# Design review: a minibinder against a Lactobacillales antitoxin

The target was a ribbon-helix-helix domain protein from Lactobacillales, the antitoxin component of a toxin-antitoxin system. The sequence used may represent a single domain.

The site spanned a short strand, several helices and neighbouring loops, mixing hydrophobic and charged side chains. The 75-residue minibinder met it with a strand, two helices and a loop. All structures and binding effects described here were computed, not measured.

Target sequence: MSFKIKGMKELERKLSQLSNSAKSLEGTNEVPLVELFSSVFMRKNTKFTSFEEFADNSSFDFTDLNSIPEKSLDQFVGETTKFSKWEEMLTKASEEWTLKQLGL

Starting binder: NNMTLEPVRSPGPYSQIYITLPSPEAFFEAVGYMLREKYGLNDEDFERARRALAERLEKVKRELRRERGGSEENQ

The predicted pose of the binder on its target:
Amino acid sequence: MSFKIKGMKELERKLSQLSNSAKSLEGTNEVPLVELFSSVFMRKNTKFTSFEEFADNSSFDFTDLNSIPEKSLDQFVGETTKFSKWEEMLTKASEEWTLKQLGL
Amino acid sequence: NNMTLEPVRSPGPYSQIYITLPSPEAFFEAVGYMLREKYGLNDEDFERARRALAERLEKVKRELRRERGGSEENQ
Repeated sequence: MSFKIKGMKELERKLSQLSNSAKSLEGTNEVPLVELFSSVFMRKNTKFTSFEEFADNSSFDFTDLNSIPEKSLDQFVGETTKFSKWEEMLTKASEEWTLKQLGL
Repeated sequence: NNMTLEPVRSPGPYSQIYITLPSPEAFFEAVGYMLREKYGLNDEDFERARRALAERLEKVKRELRRERGGSEENQ
């Protein structure tokens, strides 16, 4: 009897059922920033307790993300979080959000 | 068939993010590394998880080829 082998069989079973979930996630998903950057994520990775606090301290207008100068946003991220750039922060949050949707 | 929406609003609106999966391969690879970290997989168990993911990836790719082949469309 091996506990690790039984644990891997359970994991393999969960993975065998991902085909429908993976199909539903393929392509583009629109996710609000406040959902992406949960309180748990923000407390773990940044100086702030929430995305709202992060945005308030930035002086940027996150209702129009595309209008924010990339270099300025990257600098703020580098100064206030564990990440070097906004894209890195966004990628990490997106991966954690994705696992949550998959039940993993 | 109209739905009644609750009058309570979420906190002030912010931009949305498009999360686009660049390829099924990249998605399944990322999942593999995340599972290794979450479950503390040793090298052997990590390779088992990656094999199971690769098998699912191949099935997804075959399904996508069938759908994109358009063989069901107008013959």

Each mutant was built on and compared with the template, meaning the best design up to that point. All swaps were in the binder.

## 1. L53R

With L53R in place, the target was predicted to be engaged worse than by the template. In the binder's second helix, L53 had rested against target L15. The mutant could not be placed reliably, so the cost of putting a charge against that leucine was only an inference. The template kept L53.

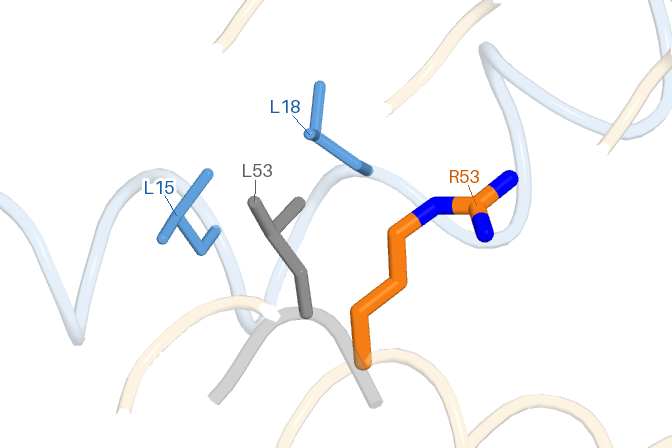
L53R laid onto the template's pose, with the old side chain gray, the new one orange, and target L15 and L18 blue. The close-ups each come from a single predicted structure, whose polar contacts are dashed; some don't hold up in repeat predictions, and the text doesn't count them.

## 2. Y18R and E63R

Against the template, Y18R with E63R likely won on predicted binding, and by a wide margin. On the binder's second strand, Y18 had leaned on target E30; R18 kept that contact, added a salt bridge to it and reached target T28. In the second helix, E63 had paired with target K23, whereas R63 found no lasting partner.

Elsewhere, binder M3 and L5 settled against the target helix bearing T91, S94 and E95, while binder F28 and L35 shed some packing. The new charge pair was a plausible source of the gain, but neither swap was tested alone. This mutant became the template.

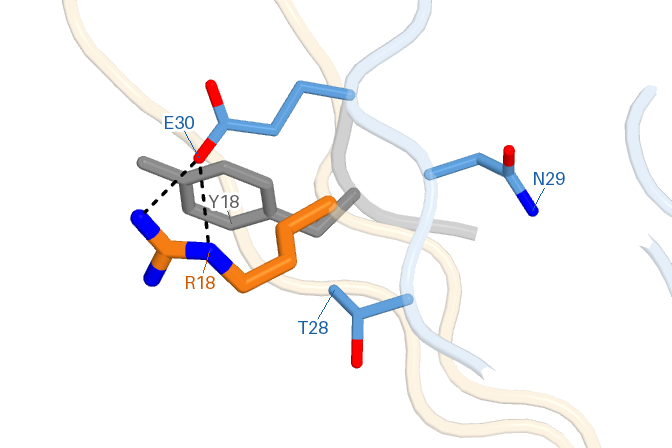
Y18R beside target T28, N29 and E30.

## 3. I17W

Honestly, the I17W mutant looked like a large step backward in predicted binding. On the binder's second strand, I17 had shared a backbone hydrogen bond with target V31 and nestled among target L33, L36 and L90. No dependable pose emerged with tryptophan, whose rigid rings were presumably too large for that pocket. The swap was dropped.

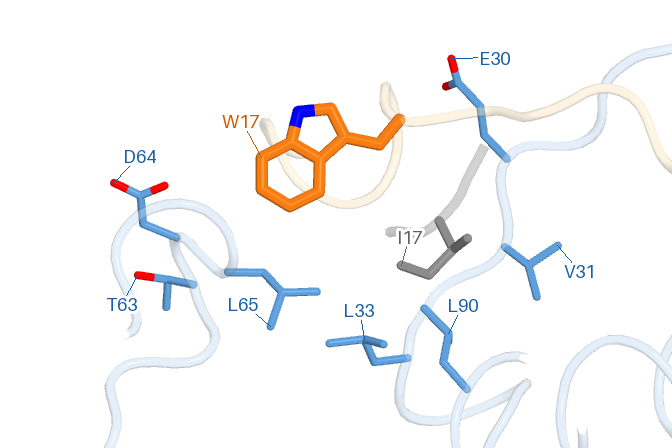
I17W laid onto the template's pose, among target residues including V31, L33, L65 and L90.

## 4. L41R

L41R vs. the template: much weaker, by prediction. From the loop between the binder's helices, L41 had touched target M8 and L11. The arginine mutant's placement was uncertain, perhaps because these greasy side chains offered nothing to offset a partly buried charge. Leucine stayed.

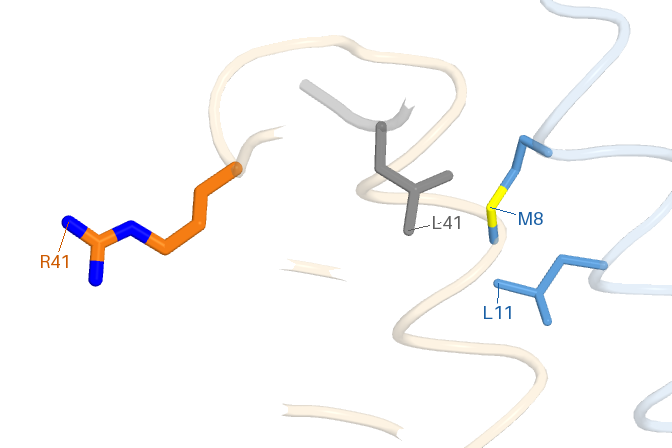
L41R laid onto the template's pose, next to target M8 and L11.

## 5. Y14W

Probably, Y14W left the binder holding the target about as tightly, as modelled. Binder loop residue Y14 had covered target L33, V34, F51, E52, A55 and F62. Tryptophan retained all but target L33, which binder S15 picked up, while binder I19 lost touch with target V31. The patch seemed to accept either large aromatic, and the template was unchanged.

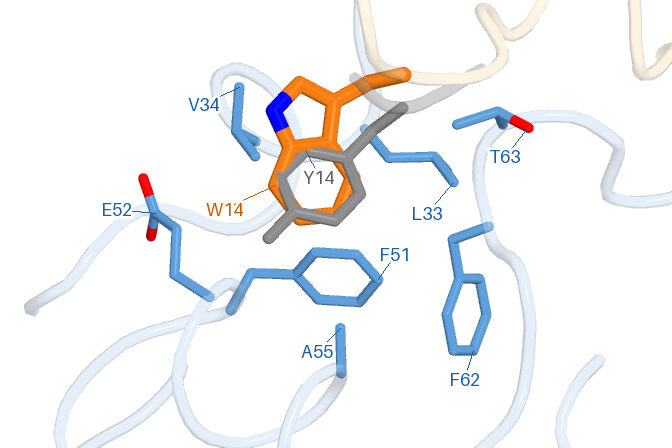
Y14W against target L33, V34, F51, E52, A55, F62 and T63.

## 6. L35Y

Carrying L35Y, the binder was expected to attach far less firmly. In its first helix, L35 had contacted target L99. Tyrosine instead lay against target L11 and hydrogen-bonded to its backbone, while binder L21 and M34 lost their packing against target T98 and K92, respectively. The bulky ring may have pushed the binder off that target helix. It was not kept.

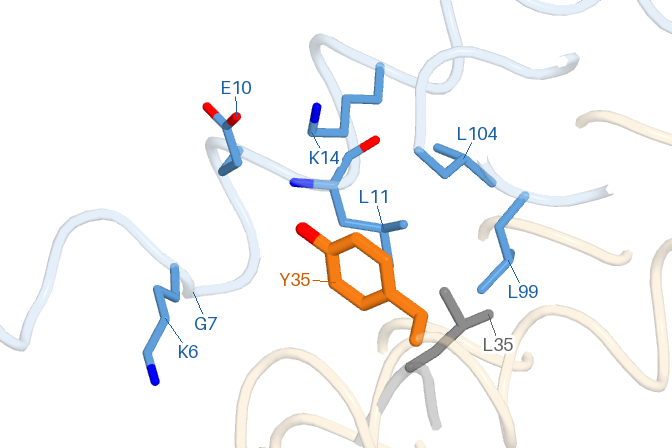
L35Y among target residues including L11, K14, L99 and L104.

## 7. Y39V

With Y39V in place, computed engagement of the target was far worse than with the template. At the end of the binder's first helix, Y39 had lain across target G7, E10 and L11, hydrogen-bonding to target K14 and the backbone of target L104. The mutant gave no trustworthy complex, plausibly because valine lacked both the reach and the hydroxyl. Tyrosine remained.

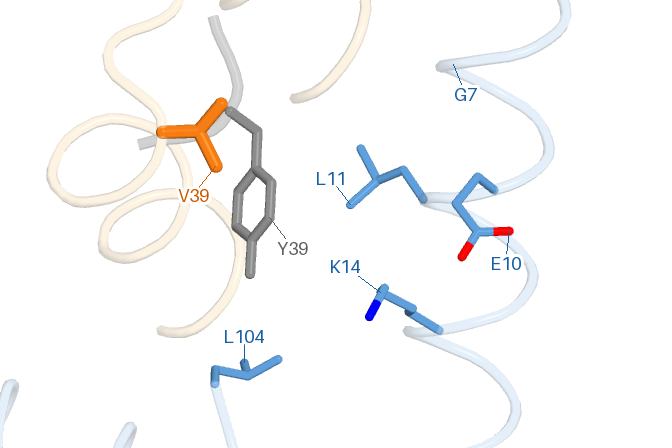
Y39V with target G7, E10, L11, K14 and L104.

## 8. Y33F, K38L and D45A

Against the template, Y33F, K38L and D45A together likely lost heavily on predicted binding. In the binder's first helix, Y33 had hydrogen-bonded to target E95, and K38 to the backbone of target L104, despite the nearby positive charge of target K14. In the second helix, D45 had touched target M8.

Neither F33 nor L38 could supply those hydrogen bonds, but with combined swaps and no reliable pose, the blame could not be assigned. None was retained.

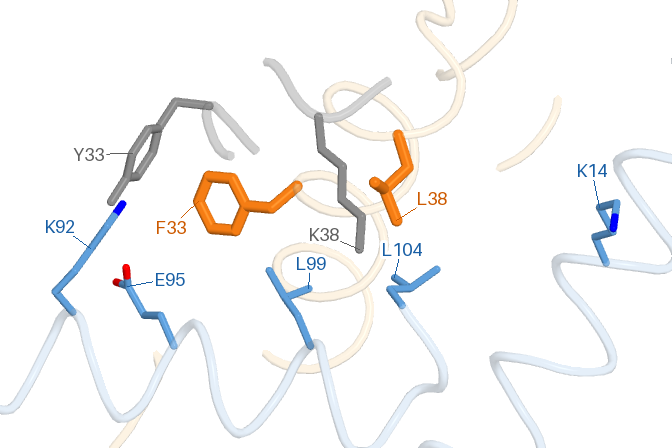
K38L and Y33F near target K14, K92, E95, L99 and L104.

## 9. R9P

The R9P mutant honestly looked like a wash in the predictions. Binder loop residue R9 had formed a salt bridge with target D64; proline made no persistent contact, though binder L57 gained one with target L18. The bridge appeared dispensable, as exposed charge pairs often are. The template stood.

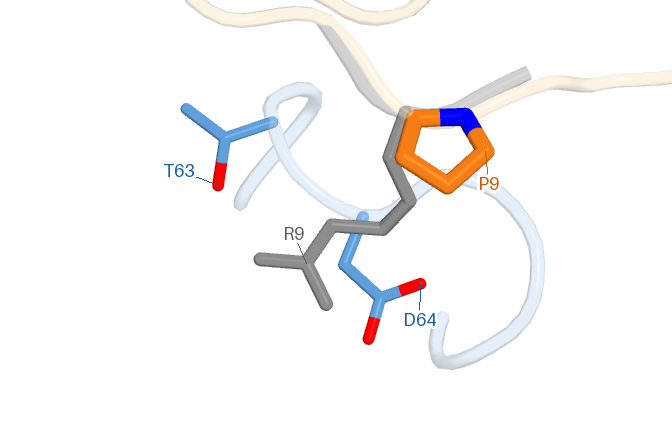
R9P beside target T63 and D64.

## 10. Y14Q, M34S and D45A

Y14Q, M34S and D45A vs. the template: weaker in computed binding. Binder Q14 only grazed target F62 and T63, giving up the tyrosine's broad coverage. In the first helix, M34 had stretched over target K92, E95, E96 and L99; serine hydrogen-bonded to the first two but no longer reached the others. Binder A45 scarcely met target M8.

New contacts elsewhere included a salt bridge from binder E37 to target K92. Lost packing probably outweighed these gains, though no swap was isolated. The mutant was set aside.

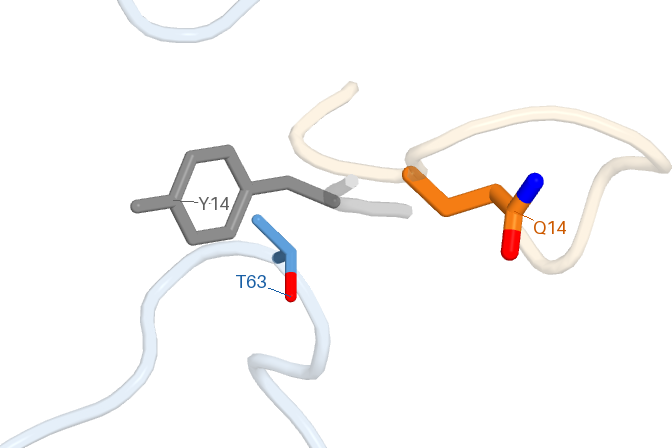
Y14Q near target T63, with the old binder laid onto the new pose.

## 11. L35V, D45E and A52I

Carrying L35V, D45E and A52I, the binder was predicted to attach more firmly. In its second helix, A52 had hardly reached target L15, whereas isoleucine fitted against target E12, L15 and S16. Binder E45 preserved the contact with target M8. Binder V35 traded leucine's packing against target L99 for light contact with target L11, L99 and L104.

Binder L21 also left target T98 and gained a backbone hydrogen bond to target G27. Better filling at position 52 was a reasonable explanation, but the credit belonged to the set, which became the template.

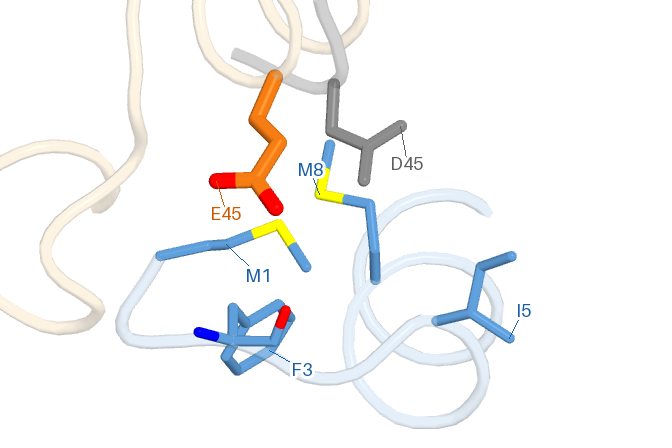
D45E with target M1, F3, I5 and M8.

## 12. L21F

With L21F in place, the target was engaged far better than by the template, according to the prediction. In the loop after the binder's second strand, L21 had offered only its backbone bond to target G27. Phenylalanine instead pressed against target T98, while binder V35 closed on target L11 and binder F28 lost target L18. The larger ring may have filled a gap beside the target helix. This mutant became the template.

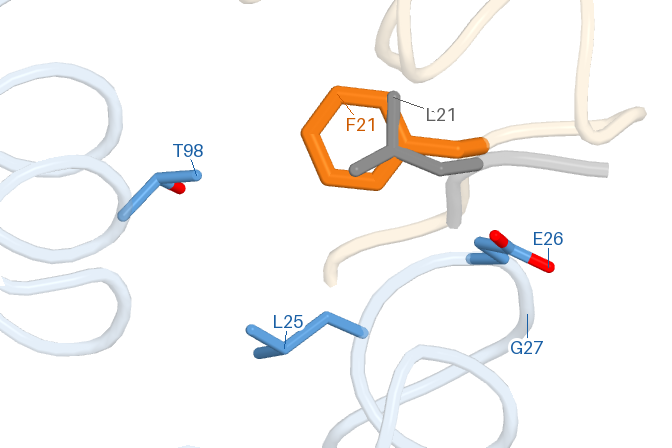
L21F among target L25, E26, G27 and T98.

## 13. S15W

Against the template, S15W likely tied on modelled binding. Binder loop residue S15 had hydrogen-bonded to the backbone of target L33, F62, T63 and L65. Tryptophan kept bonds to target L33 and T63 and spread along the target from T63 to N66, while binder Y14 lost contact with target L33 and E52. Added packing apparently balanced the losses, and serine stayed.

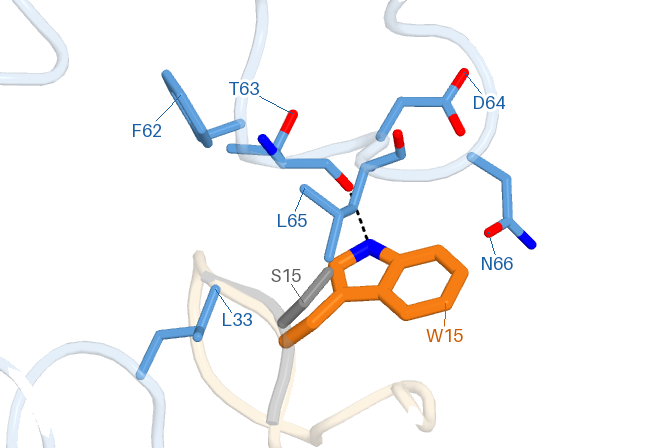
S15W alongside target L33 and F62 through N66.

## 14. L5R and K38E

Probably, L5R with K38E left the binder holding the target less tightly, as computed. On the first strand, R5 retained leucine's contacts with target L90, T91 and S94, adding a hydrogen bond to that threonine and a salt bridge to target E87. Binder E38 still touched target L99, but lost lysine's bond to the backbone of target L104 and sat near the like charge of target E96. The charge reversal was the likelier culprit, though untested alone. Both swaps were dropped.

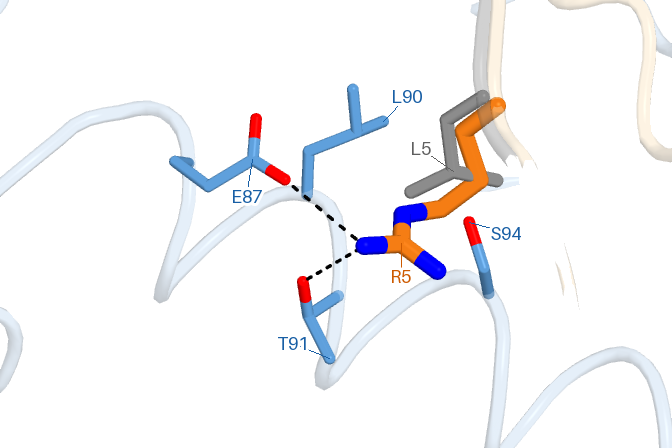
L5R beside target E87, L90, T91 and S94.

## 15. Q16M

Carrying Q16M, the binder was expected to attach with about equal firmness. On its second strand, Q16 had lain over target V31 and P32, and methionine extended this to target E30. Binder Y39 gained target F3, while binder V35 lost target L11. The glutamine's amide seemed unnecessary, but replacing it brought no clear benefit, so the template was retained.

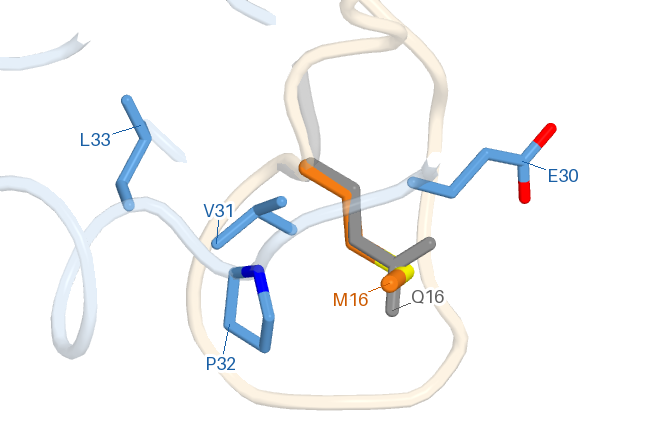
Q16M over target E30, V31, P32 and L33.

## 16. Q16M and T20E

With Q16M and T20E in place, the target was predicted to be engaged about as well as by the template. Binder M16 again covered target E30 to P32. On the same binder strand, T20 had hydrogen-bonded to target T28, which glutamate merely brushed; binder I19 and F28 gained target S94 and L18, respectively. Since Q16M alone had also tied, the threonine's bond appeared expendable. Neither swap was carried forward.

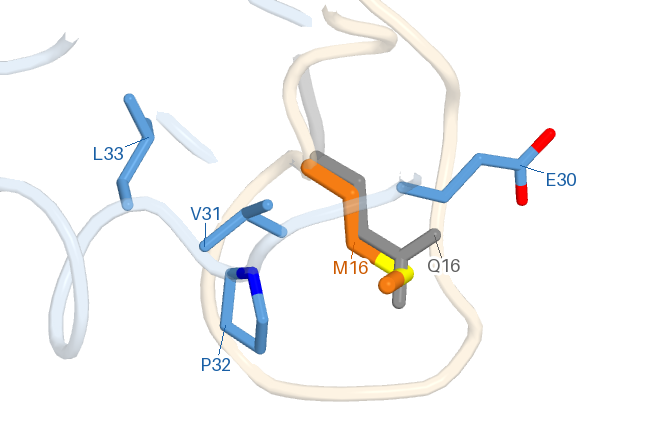
Q16M in the double mutant, with target E30, V31, P32 and L33.

## The best design and what the predictions favored

The best design was mutant 12, which carried Y18R, L21F, L35V, D45E, A52I and E63R. It was predicted to bind far better than the start, with a confidently modelled interface.

Final binder: NNMTLEPVRSPGPYSQIRITFPSPEAFFEAVGYMVREKYGLNDEEFERARRILAERLEKVKRRLRRERGGSEENQ

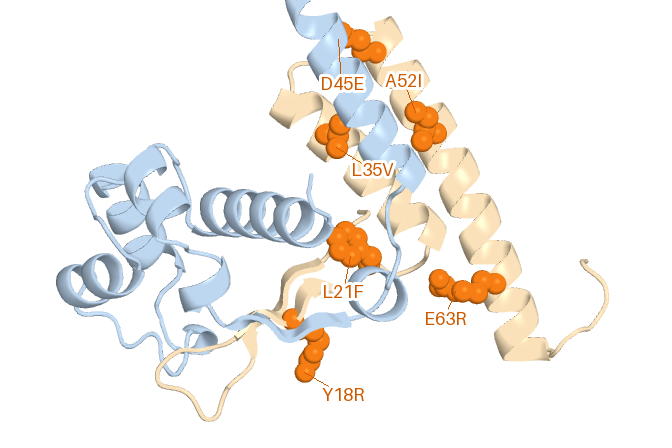
The final complex, with the target pale blue, the binder pale orange and side chains that differ from the start as orange spheres.

The predictions favored a binder strand paired with the target's strand, flanked by closely fitted hydrophobic contacts. On the binder, that meant isoleucine at 17, a large aromatic at 14, leucines at 41 and 53, and tyrosine at 39 for both packing and hydrogen bonds. Phenylalanine at 21, against target T98, gave the only gain traced to a single swap.

Combined swaps lent less certain support to binder R18 opposite target E30, I52 against target L15, M34 along the target helix bearing L99, and K38 bonded to the backbone of target L104. Binder positions 9, 15, 16 and 20 tolerated the swaps tried without benefiting.

The predictions disfavored arginine at binder positions 41 and 53, bulky rings at 17 and 35, and a short side chain at 39. More tentatively, they argued against smaller polar residues at 14 and 34, and against leucine or glutamate at 38.